Q: What is the target, and where does the binder sit?

A: It is the cell envelope integrity protein TolA from Rheinheimera pacifica, and a nanobody sits across a surface of helices and strands. The structures are computed, and every outcome here reflects a predicted interface rather than a measured affinity.

Q: The target sequence is: MIELVFSLLLAAPELEKKYEYCYKPNRCQMVNAVVYNTVLIRNQIQKFKPVLPAGLTCMVNLKLSPDGGITSISALNCDPQYSAMIIKGIVSASPFEMIPEAYSHVYDINLTISH

The starting nanobody, our first working design, is: QVQLVESGGGLVQPGGSLRLSCAASGFTPGRYNESWVRQAPGEGFEWVSAINDDGKIKDGDSAKGRFTTSRDDAKNTLYLQMSNLQPEDTGVYYCATFYPGPGGGTGFSWGQGTQVTVSS

Predicted structure:
């Protein structure tokens, strides 16, 4: 049976609706809106994120508007040679799909990107 | 800003064990909603286990009976003890944390991941 892992983590009345998220064919998890929206954002970024050379890391902070547009983005602890490329990739992934009841839980994002 | 760093991955044979760690930096005292998430090649993200801000743990179907999640609050470190590993457990393991964000809501942080490879 499908596991409701993340609904426990962020239990709130507005998050009672459950979404079926399948990480591979025939293997699915029932999740709340926050988990589902997190997956949507992460998958979208993964499609556009450039690959870093081995041994390099970059921390990115981004903030989103309710429409899924980027209101701010910055690279932290990033090799300057690659920071612009990473930011450009993430900007190319915008706008992100936003579920209204999840917005206040997913709009401030910190990602560590590495090889 | 909260930064999450996973470690402890590696290459093991089927039946082996590994202990993953997720260290939070930026000194975020208090308890947060945290999870272990994995991604096998060509697949989406699978939630493996979660610990909420009151300390309650929920394991996903893949983790039940084999993986133990714990947290050391003094060190701001989340652990995943994995046993009886199988090739299907191969993937990149991430920790993810929901933390207080601007404006009274929460944000989330996602680490870089640590590779676990189970191969005979």
């Amino acid at each position: 049976m499908i596991e409701l892992v993340f609904s426990l983590l962020l239990a709130a009345p507005e998050l009672e609706k459950k979404y079926e998220y399948c990480y591979k064919p025939n293997r699915c998890q029932m999740v709340n809106a926050v988990v589902y929206n997190t997956v949507l954002i992460r998958n979208q970024i993964q499609k556009f994120k450039p690959v870093l050379p081995a041994g390099l890391t970059c921390m990115v902070n981004l903030k989103l508007s309710p429409d899924g547009g980027i209101t701010s983005i910055s690279a932290l602890n990033c090799d300057p040679q690659y920071s612009a490329m990473i930011i450009k990739g993430i900007v190319s992934a915008s706008p992100f799909e936003m579920i209204p009841e999840a917005y206040s839980h997913v709009y401030d994002i910190n990602l560590t990107i590495s090889h | 800003q909260v930064q999450l760093v996973e470690s402890g991955g590696g290459l093991v044979q089927p039946g082996g064990s590994l202990r993953l760690s997720c260290a939070a930096s930026g000194f975020t005292p208090g308890r947060y909603n945290e999870s272990w998430v994995r991604q096998a090649p060509g697949e989406g993200f699978e939630w493996v286990s979660a610990i909420n801000d009151d300390g309650k743990i929920k394991d996903g179907d893949s983790a039940k009976g084999r993986f133990t999640t714990s947290r050391d609050d003094a060190k701001n470190t989340l652990y995943l003890q994995m046993s009886n590993l199988q090739p299907e457990d191969t993937g990149v393991y991430y920790c993810a944390t929901f933390y207080p964000g601007p404006g009274g809501g929460t944000g989330f942080s996602w680490g870089q991941g640590t590779q676990v490879t189970v191969s005979s």

Numbering runs sequentially along each chain, without an antibody scheme. How do they meet?

A: Binder framework residues F45, W47 and W110 rest against the target helix bearing V35, T38, V39 and R42. The binder's CDR3 loop runs along target residues S104 to N110, making backbone hydrogen bonds.

Q: The first mutant swaps F to S at position 98 and G to K at position 103, both in CDR3. F98 lies against target F6 and V34; G103 has no steady partner. Which way does predicted affinity move?

A: Sharply downward. S98 only grazes target L10, K103 grazes target Y107, and hydrogen bonds to target Q46 and Y107 disappear. Serine probably cannot fill the ring's hydrophobic space, though the lysine may contribute.

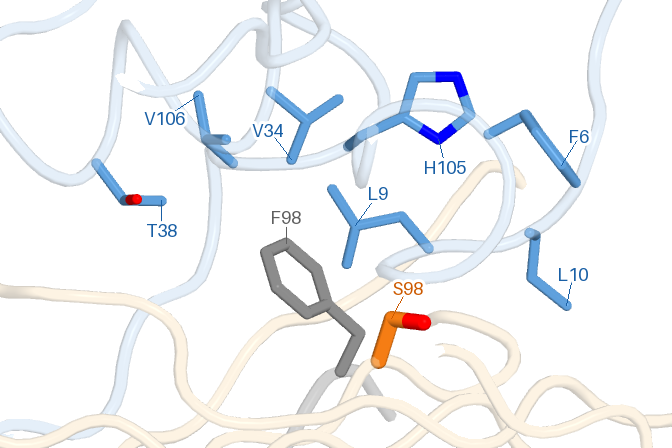
F to S at position 98 near target F6 and V34, with the old side chain gray, the new one orange and target residues blue. The close-ups each come from a single predicted structure, whose polar contacts are dashed; only those that persist from model to model count as bonds in the text.

Q: Take N to R at position 33 in CDR1 and P to E at position 102 in CDR3. N33 touches target L9; P102 meets target D108 and bonds through its backbone to Y107. Is the prediction beneficial, detrimental or neutral?

A: Strongly detrimental, with no reliable pose. Arginine may suit its hydrophobic neighbor poorly, and glutamate could repel target D108.

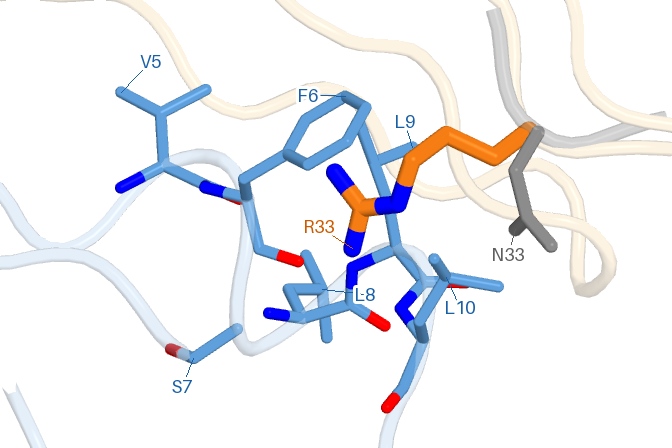
N to R at position 33, laid onto the working design's pose, near target L8 and L9.

Q: Consider N to V at position 52 in CDR2, G to F at position 103 and T to L at position 106. Only T106 has steady partners, hydrogen bonding to target S104 and H105. Would one expect weaker binding in the prediction?

A: Yes, much weaker binding is predicted, and the placement is uncertain. Replacing glycine might restrict the loop, but the three effects cannot be separated.

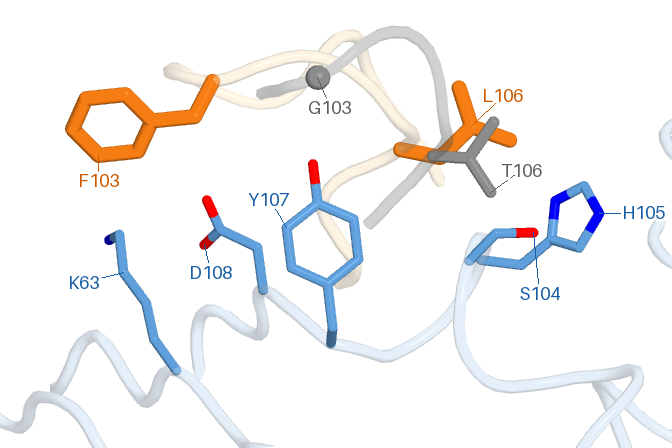
T to L at position 106 and G to F at position 103, near target S104, H105 and Y107.

Q: Now A to G at position 50, N to Q at position 52 and F to M at position 98. The two CDR2 residues lack steady contacts, while F98 meets target F6 and V34. How does predicted affinity change?

A: It falls steeply. G50 and Q52 find no partners, M98 lies against target H105 instead, and binder W47 loses target F6 and V39. A flexible hydrophobic chain may be a poor substitute for a flat ring.

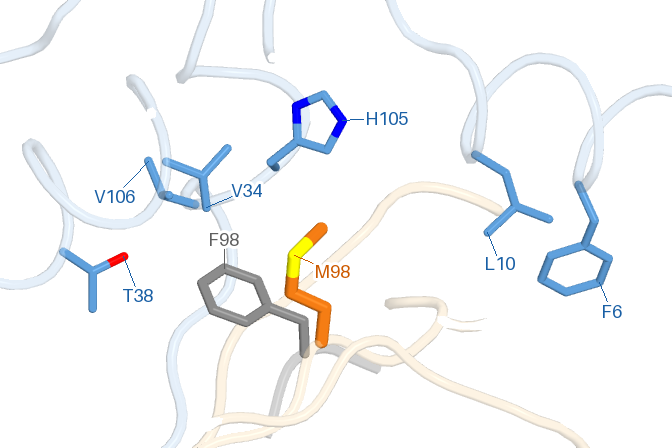
F to M at position 98, near target F6, V34 and H105.

Q: This mutant has F to R at position 98, G to A at position 103 and G to Q at position 107. Of the glycines, only G107 brushes the target, at H105 and D108. Is it expected to out-bind the working design?

A: No, it falls far short, without a settled pose. Putting a charge into F98's hydrophobic surroundings is one plausible cost.

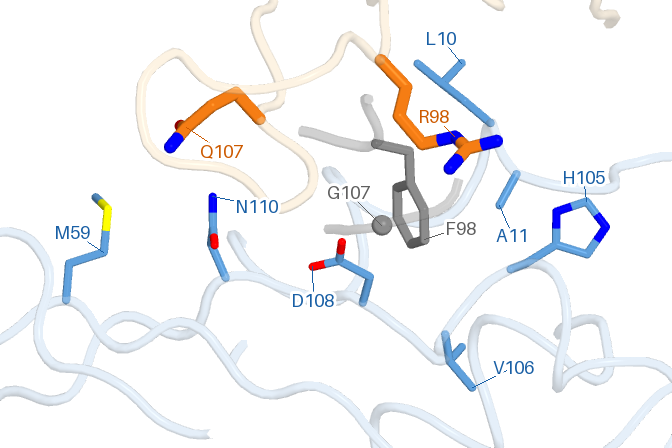
F to R at position 98 and G to Q at position 107, near target H105, V106 and D108.

Q: Try Y to R at position 99 in CDR3 and P to L at position 102. Y99 hydrogen bonds to target N110 and the backbone of D108, which P102 also touches. Where does predicted affinity go?

A: Far down, and no dependable pose emerges. Losing both tyrosine's bonds and proline's rigidity may unsettle the loop.

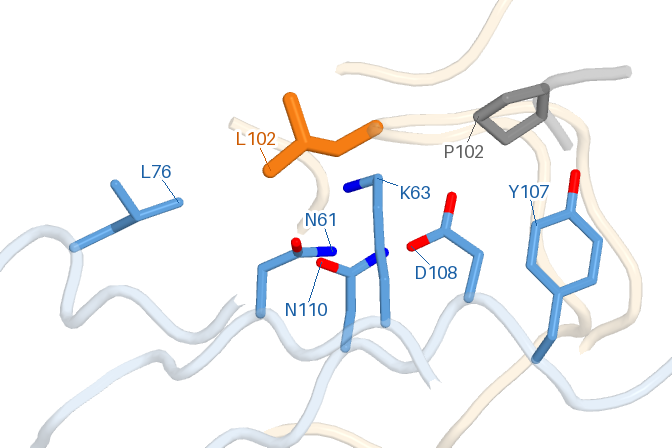
P to L at position 102, laid onto the working design's pose, near target Y107 and D108.

Q: What predicted label fits F to S at position 98 with Y to L at position 99, replacing the rings that meet target V34 and N110, respectively?

A: Heavily detrimental, with the binder's position unresolved. Serine offers little hydrophobic surface and leucine's side chain cannot hydrogen bond, so both swaps could matter.

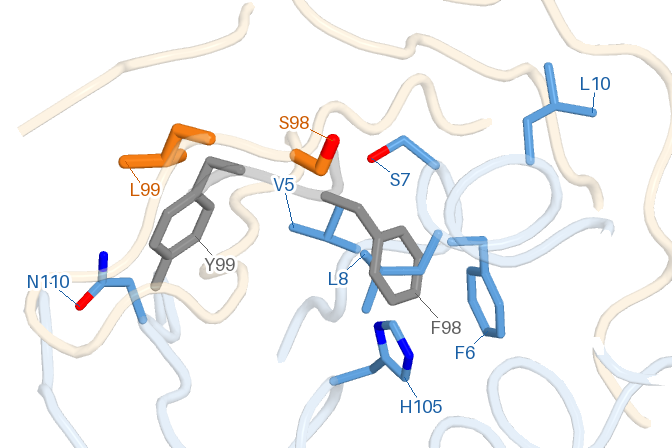
F to S at position 98 and Y to L at position 99, near target F6, H105 and N110.

Q: Take I to V at position 51, a CDR2 residue without steady contacts, and Y to Q at position 99, which bonds to target D108 and N110. Is weaker binding predicted?

A: Yes, it is predicted to be far weaker, with no trustworthy pose. Glutamine can hydrogen bond but may lack tyrosine's reach and shape. The valine could also disturb the nanobody's core.

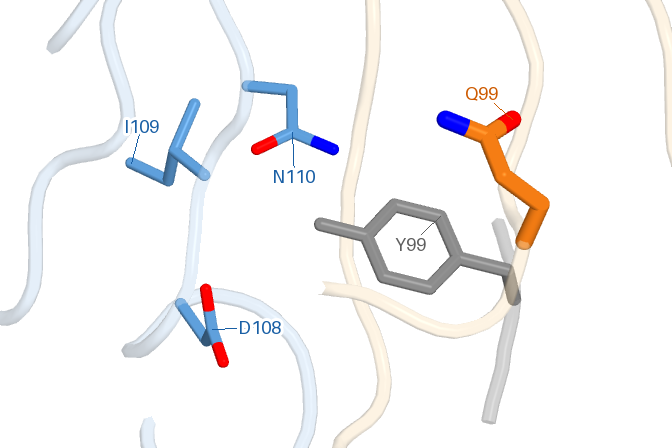
Y to Q at position 99, near target D108, I109 and N110.

Q: Consider N to M at position 52, F to L at position 98 and F to S at position 108 in CDR3. Binder F108 nestles against target T38, V106 and I109, and pairs backbones with target D108 and N110. What happens to predicted affinity?

A: It falls clearly, and the binder shifts. S108 keeps the backbone pairing but loses the packing, L98 only skims target V34 and H105, and M52 finds no partner. Giving up two rings with nothing gained probably loosens the fit.

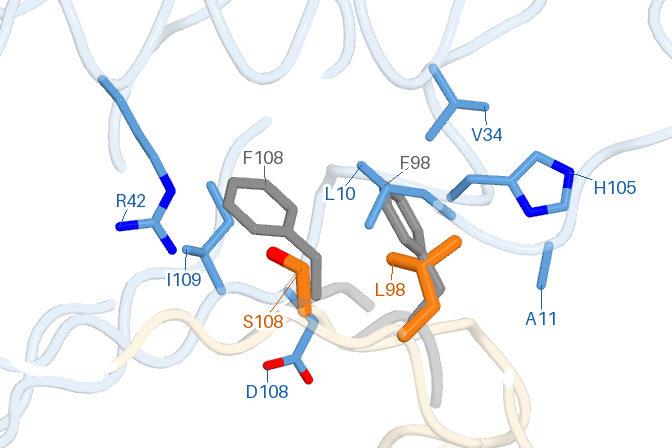
F to S at position 108 and F to L at position 98, near target V34, H105 and I109.

Q: Neither N52 nor K56 in the binder's CDR2 steadily touches the target. With N to F at position 52 and K to I at position 56, is the mutant predicted to out-bind the working design?

A: No, it is predicted to fall well short. F52 reaches target L8 and L9, binder K58 meets target V5, and I56 stays unengaged. These added contacts do not explain the loss.

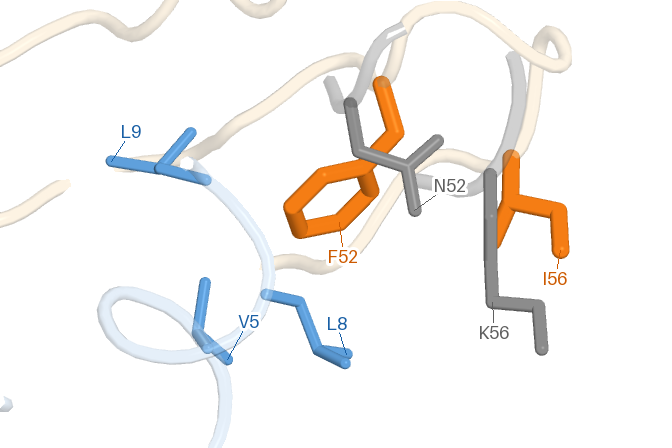
N to F at position 52 and K to I at position 56, near target V5, L8 and L9.

Q: Now Y to S at position 99 and F to H at position 108. Both old residues engage the target strand at D108 and N110. Which way does predicted affinity move?

A: Steeply downward, leaving no credible pose. Serine may be too short to replace tyrosine's bonds; histidine's share is unknown.

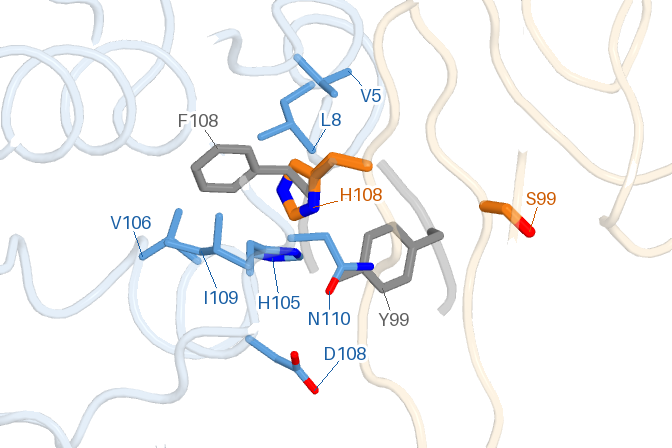
F to H at position 108 and Y to S at position 99, near target D108, I109 and N110.

Q: Try G to S at position 105, T to Q at position 106 and G to E at position 107. This stretch bonds to target S104 and H105 and grazes target D108. Which predicted label applies?

A: Strongly detrimental, with uncertain placement. The loop may need its glycines to bend, and glutamate may repel target D108.

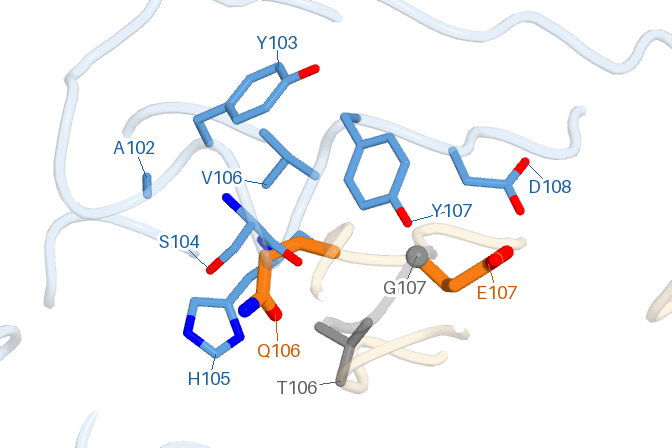
T to Q at position 106 and G to E at position 107, laid onto the working design's pose, near target S104, H105 and D108.

Q: Take F to I at position 98, T to Y at position 106 and F to L at position 108. The old residues meet target V34, H105 and T38, respectively. Is this mutant expected to bind less well than the working design?

A: Yes, a large loss is predicted, with no firm pose. Branched chains may not reproduce the rings' packing, and the tyrosine cannot be judged separately.

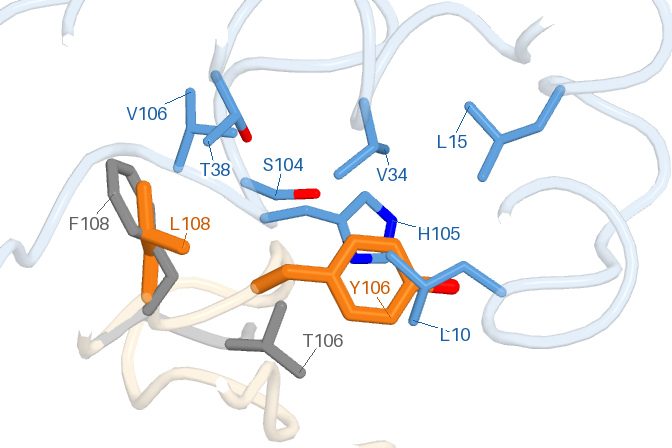
F to L at position 108 and T to Y at position 106, laid onto the working design's pose, near target T38, H105 and V106.

Q: Consider N to V at position 33, Y to I at position 99 and F to Y at position 108. The old residues touch target L9, N110 and I109, respectively. How does predicted affinity respond?

A: It drops clearly. V33 meets target L8 and L10, but I99 has no steady partner and Y108 retains only target T38. Backbone bonds to target S104, Y107, D108 and N110 vanish, suggesting that CDR3 loses its alignment.

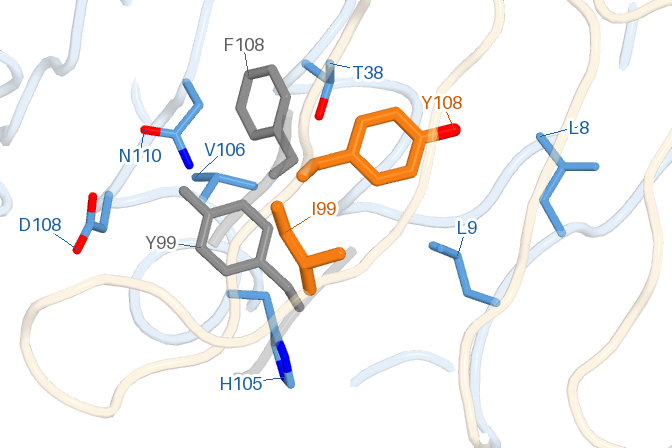
F to Y at position 108 and Y to I at position 99, near target T38, D108 and N110.

Q: Now T to W at position 106 and F to D at position 108. T106 bonds to target S104 and H105; F108 lies against target T38, V106 and I109. Is this mutant predicted to out-bind the working design?

A: Yes, by a wide predicted margin, and it becomes the working design. W106 keeps both bonds and rests against target H105. Binder D108 keeps the backbone pairing and forms a salt bridge with target R42. Binder F98 gains target T38, while P102 loses its bond to target Y107. Charge pairing and extra ring contact probably help, though neither swap is isolated.

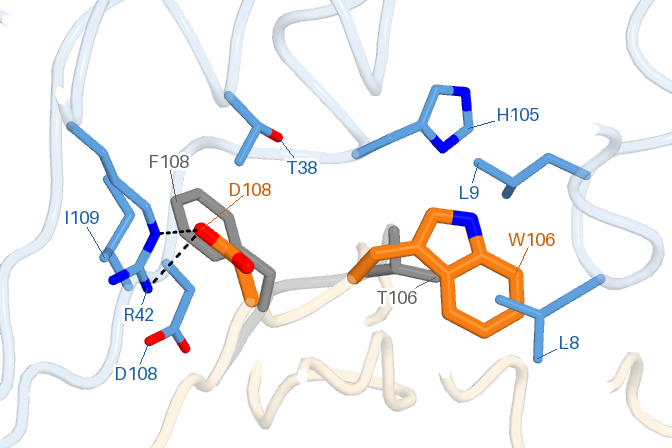
F to D at position 108 and T to W at position 106, near target T38, R42 and H105.

Q: From there, try N to D at position 52, F to A at position 98 and D to F at position 108. N52 has no steady partner, F98 meets target F6, V34 and T38, and binder D108 pairs with target R42. Where does predicted affinity go?

A: Sharply down, with no convincing pose. Removing the salt bridge and the ring at 98 probably costs two supports at once.

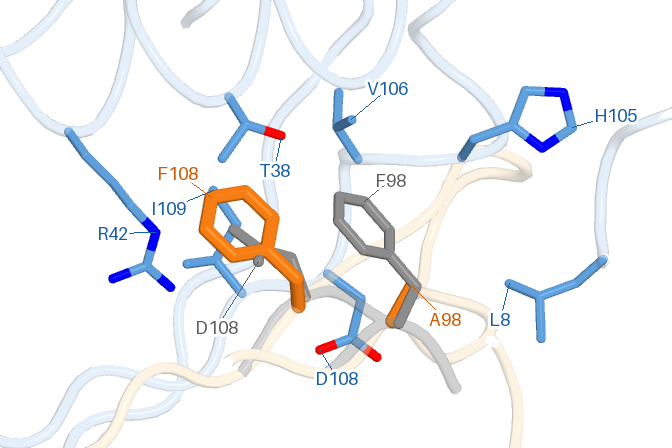
D to F at position 108 and F to A at position 98, laid onto the working design's pose, near target T38, R42 and V106.

Q: Take N to F at position 33, A to S at position 50 and W to Y at position 106. N33 and A50 currently lack steady contacts; W106 engages target S104 and H105. Is the prediction beneficial, detrimental or neutral?

A: Clearly beneficial, and all three swaps carry forward. F33 settles against target L15, V34 and V35, and S50 brushes V35. Y106 keeps the backbone bond to target S104 and the packing against H105, but loses the bond to H105. The binder shifts, releasing target M59 and L76. Covering a hydrophobic patch with F33 is a plausible reason, though the credit cannot be divided.

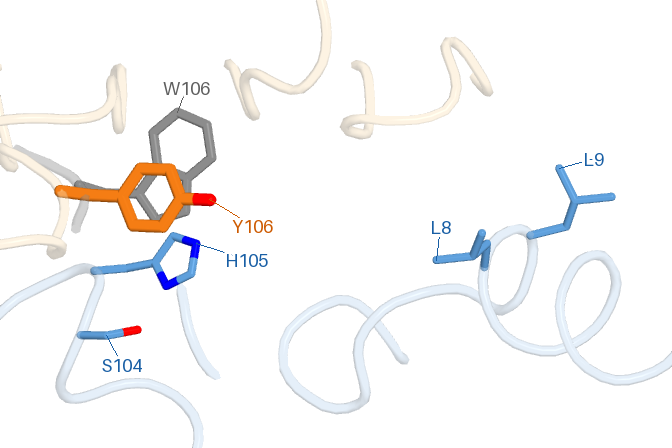
W to Y at position 106, near target S104 and H105.

Q: Which design is best overall?

A: This last mutant, which has a confident interface and is predicted to bind far better than the start. It carries F33, S50, Y106 and D108: QVQLVESGGGLVQPGGSLRLSCAASGFTPGRYFESWVRQAPGEGFEWVSSINDDGKIKDGDSAKGRFTTSRDDAKNTLYLQMSNLQPEDTGVYYCATFYPGPGGGYGDSWGQGTQVTVSS

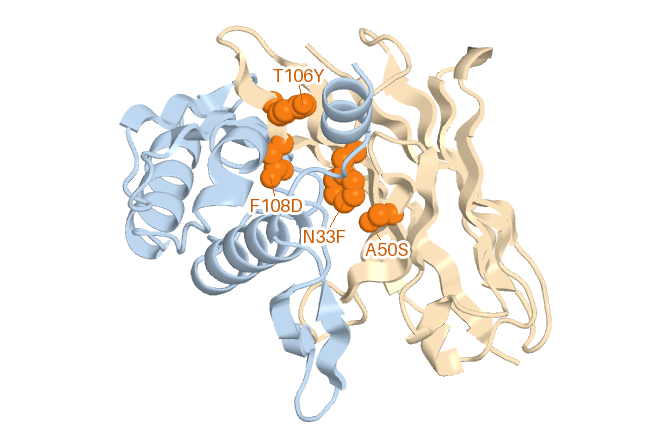
The final complex, with the target pale blue, the binder pale orange and side chains that differ from the start as orange spheres.

Q: What does this target want from a binder?

A: The predictions favor aromatics at binder positions 33 and 98 against the hydrophobic patch around target V34. They also favor a ring at 106 beside target H105, together with aspartate at 108, which pairs with target R42 while its backbone follows the target strand. Framework F45, W47 and W110 cover the helix, and binder E43 forms a salt bridge with target K24.

They disfavor replacing binder F98, Y99, P102 or the CDR3 glycines, although Y99 and P102 show no steady contacts in the final pose. Adding hydrophobic contacts is not enough by itself, as F52 suggests. Every mutant combines swaps, so these preferences remain inferences.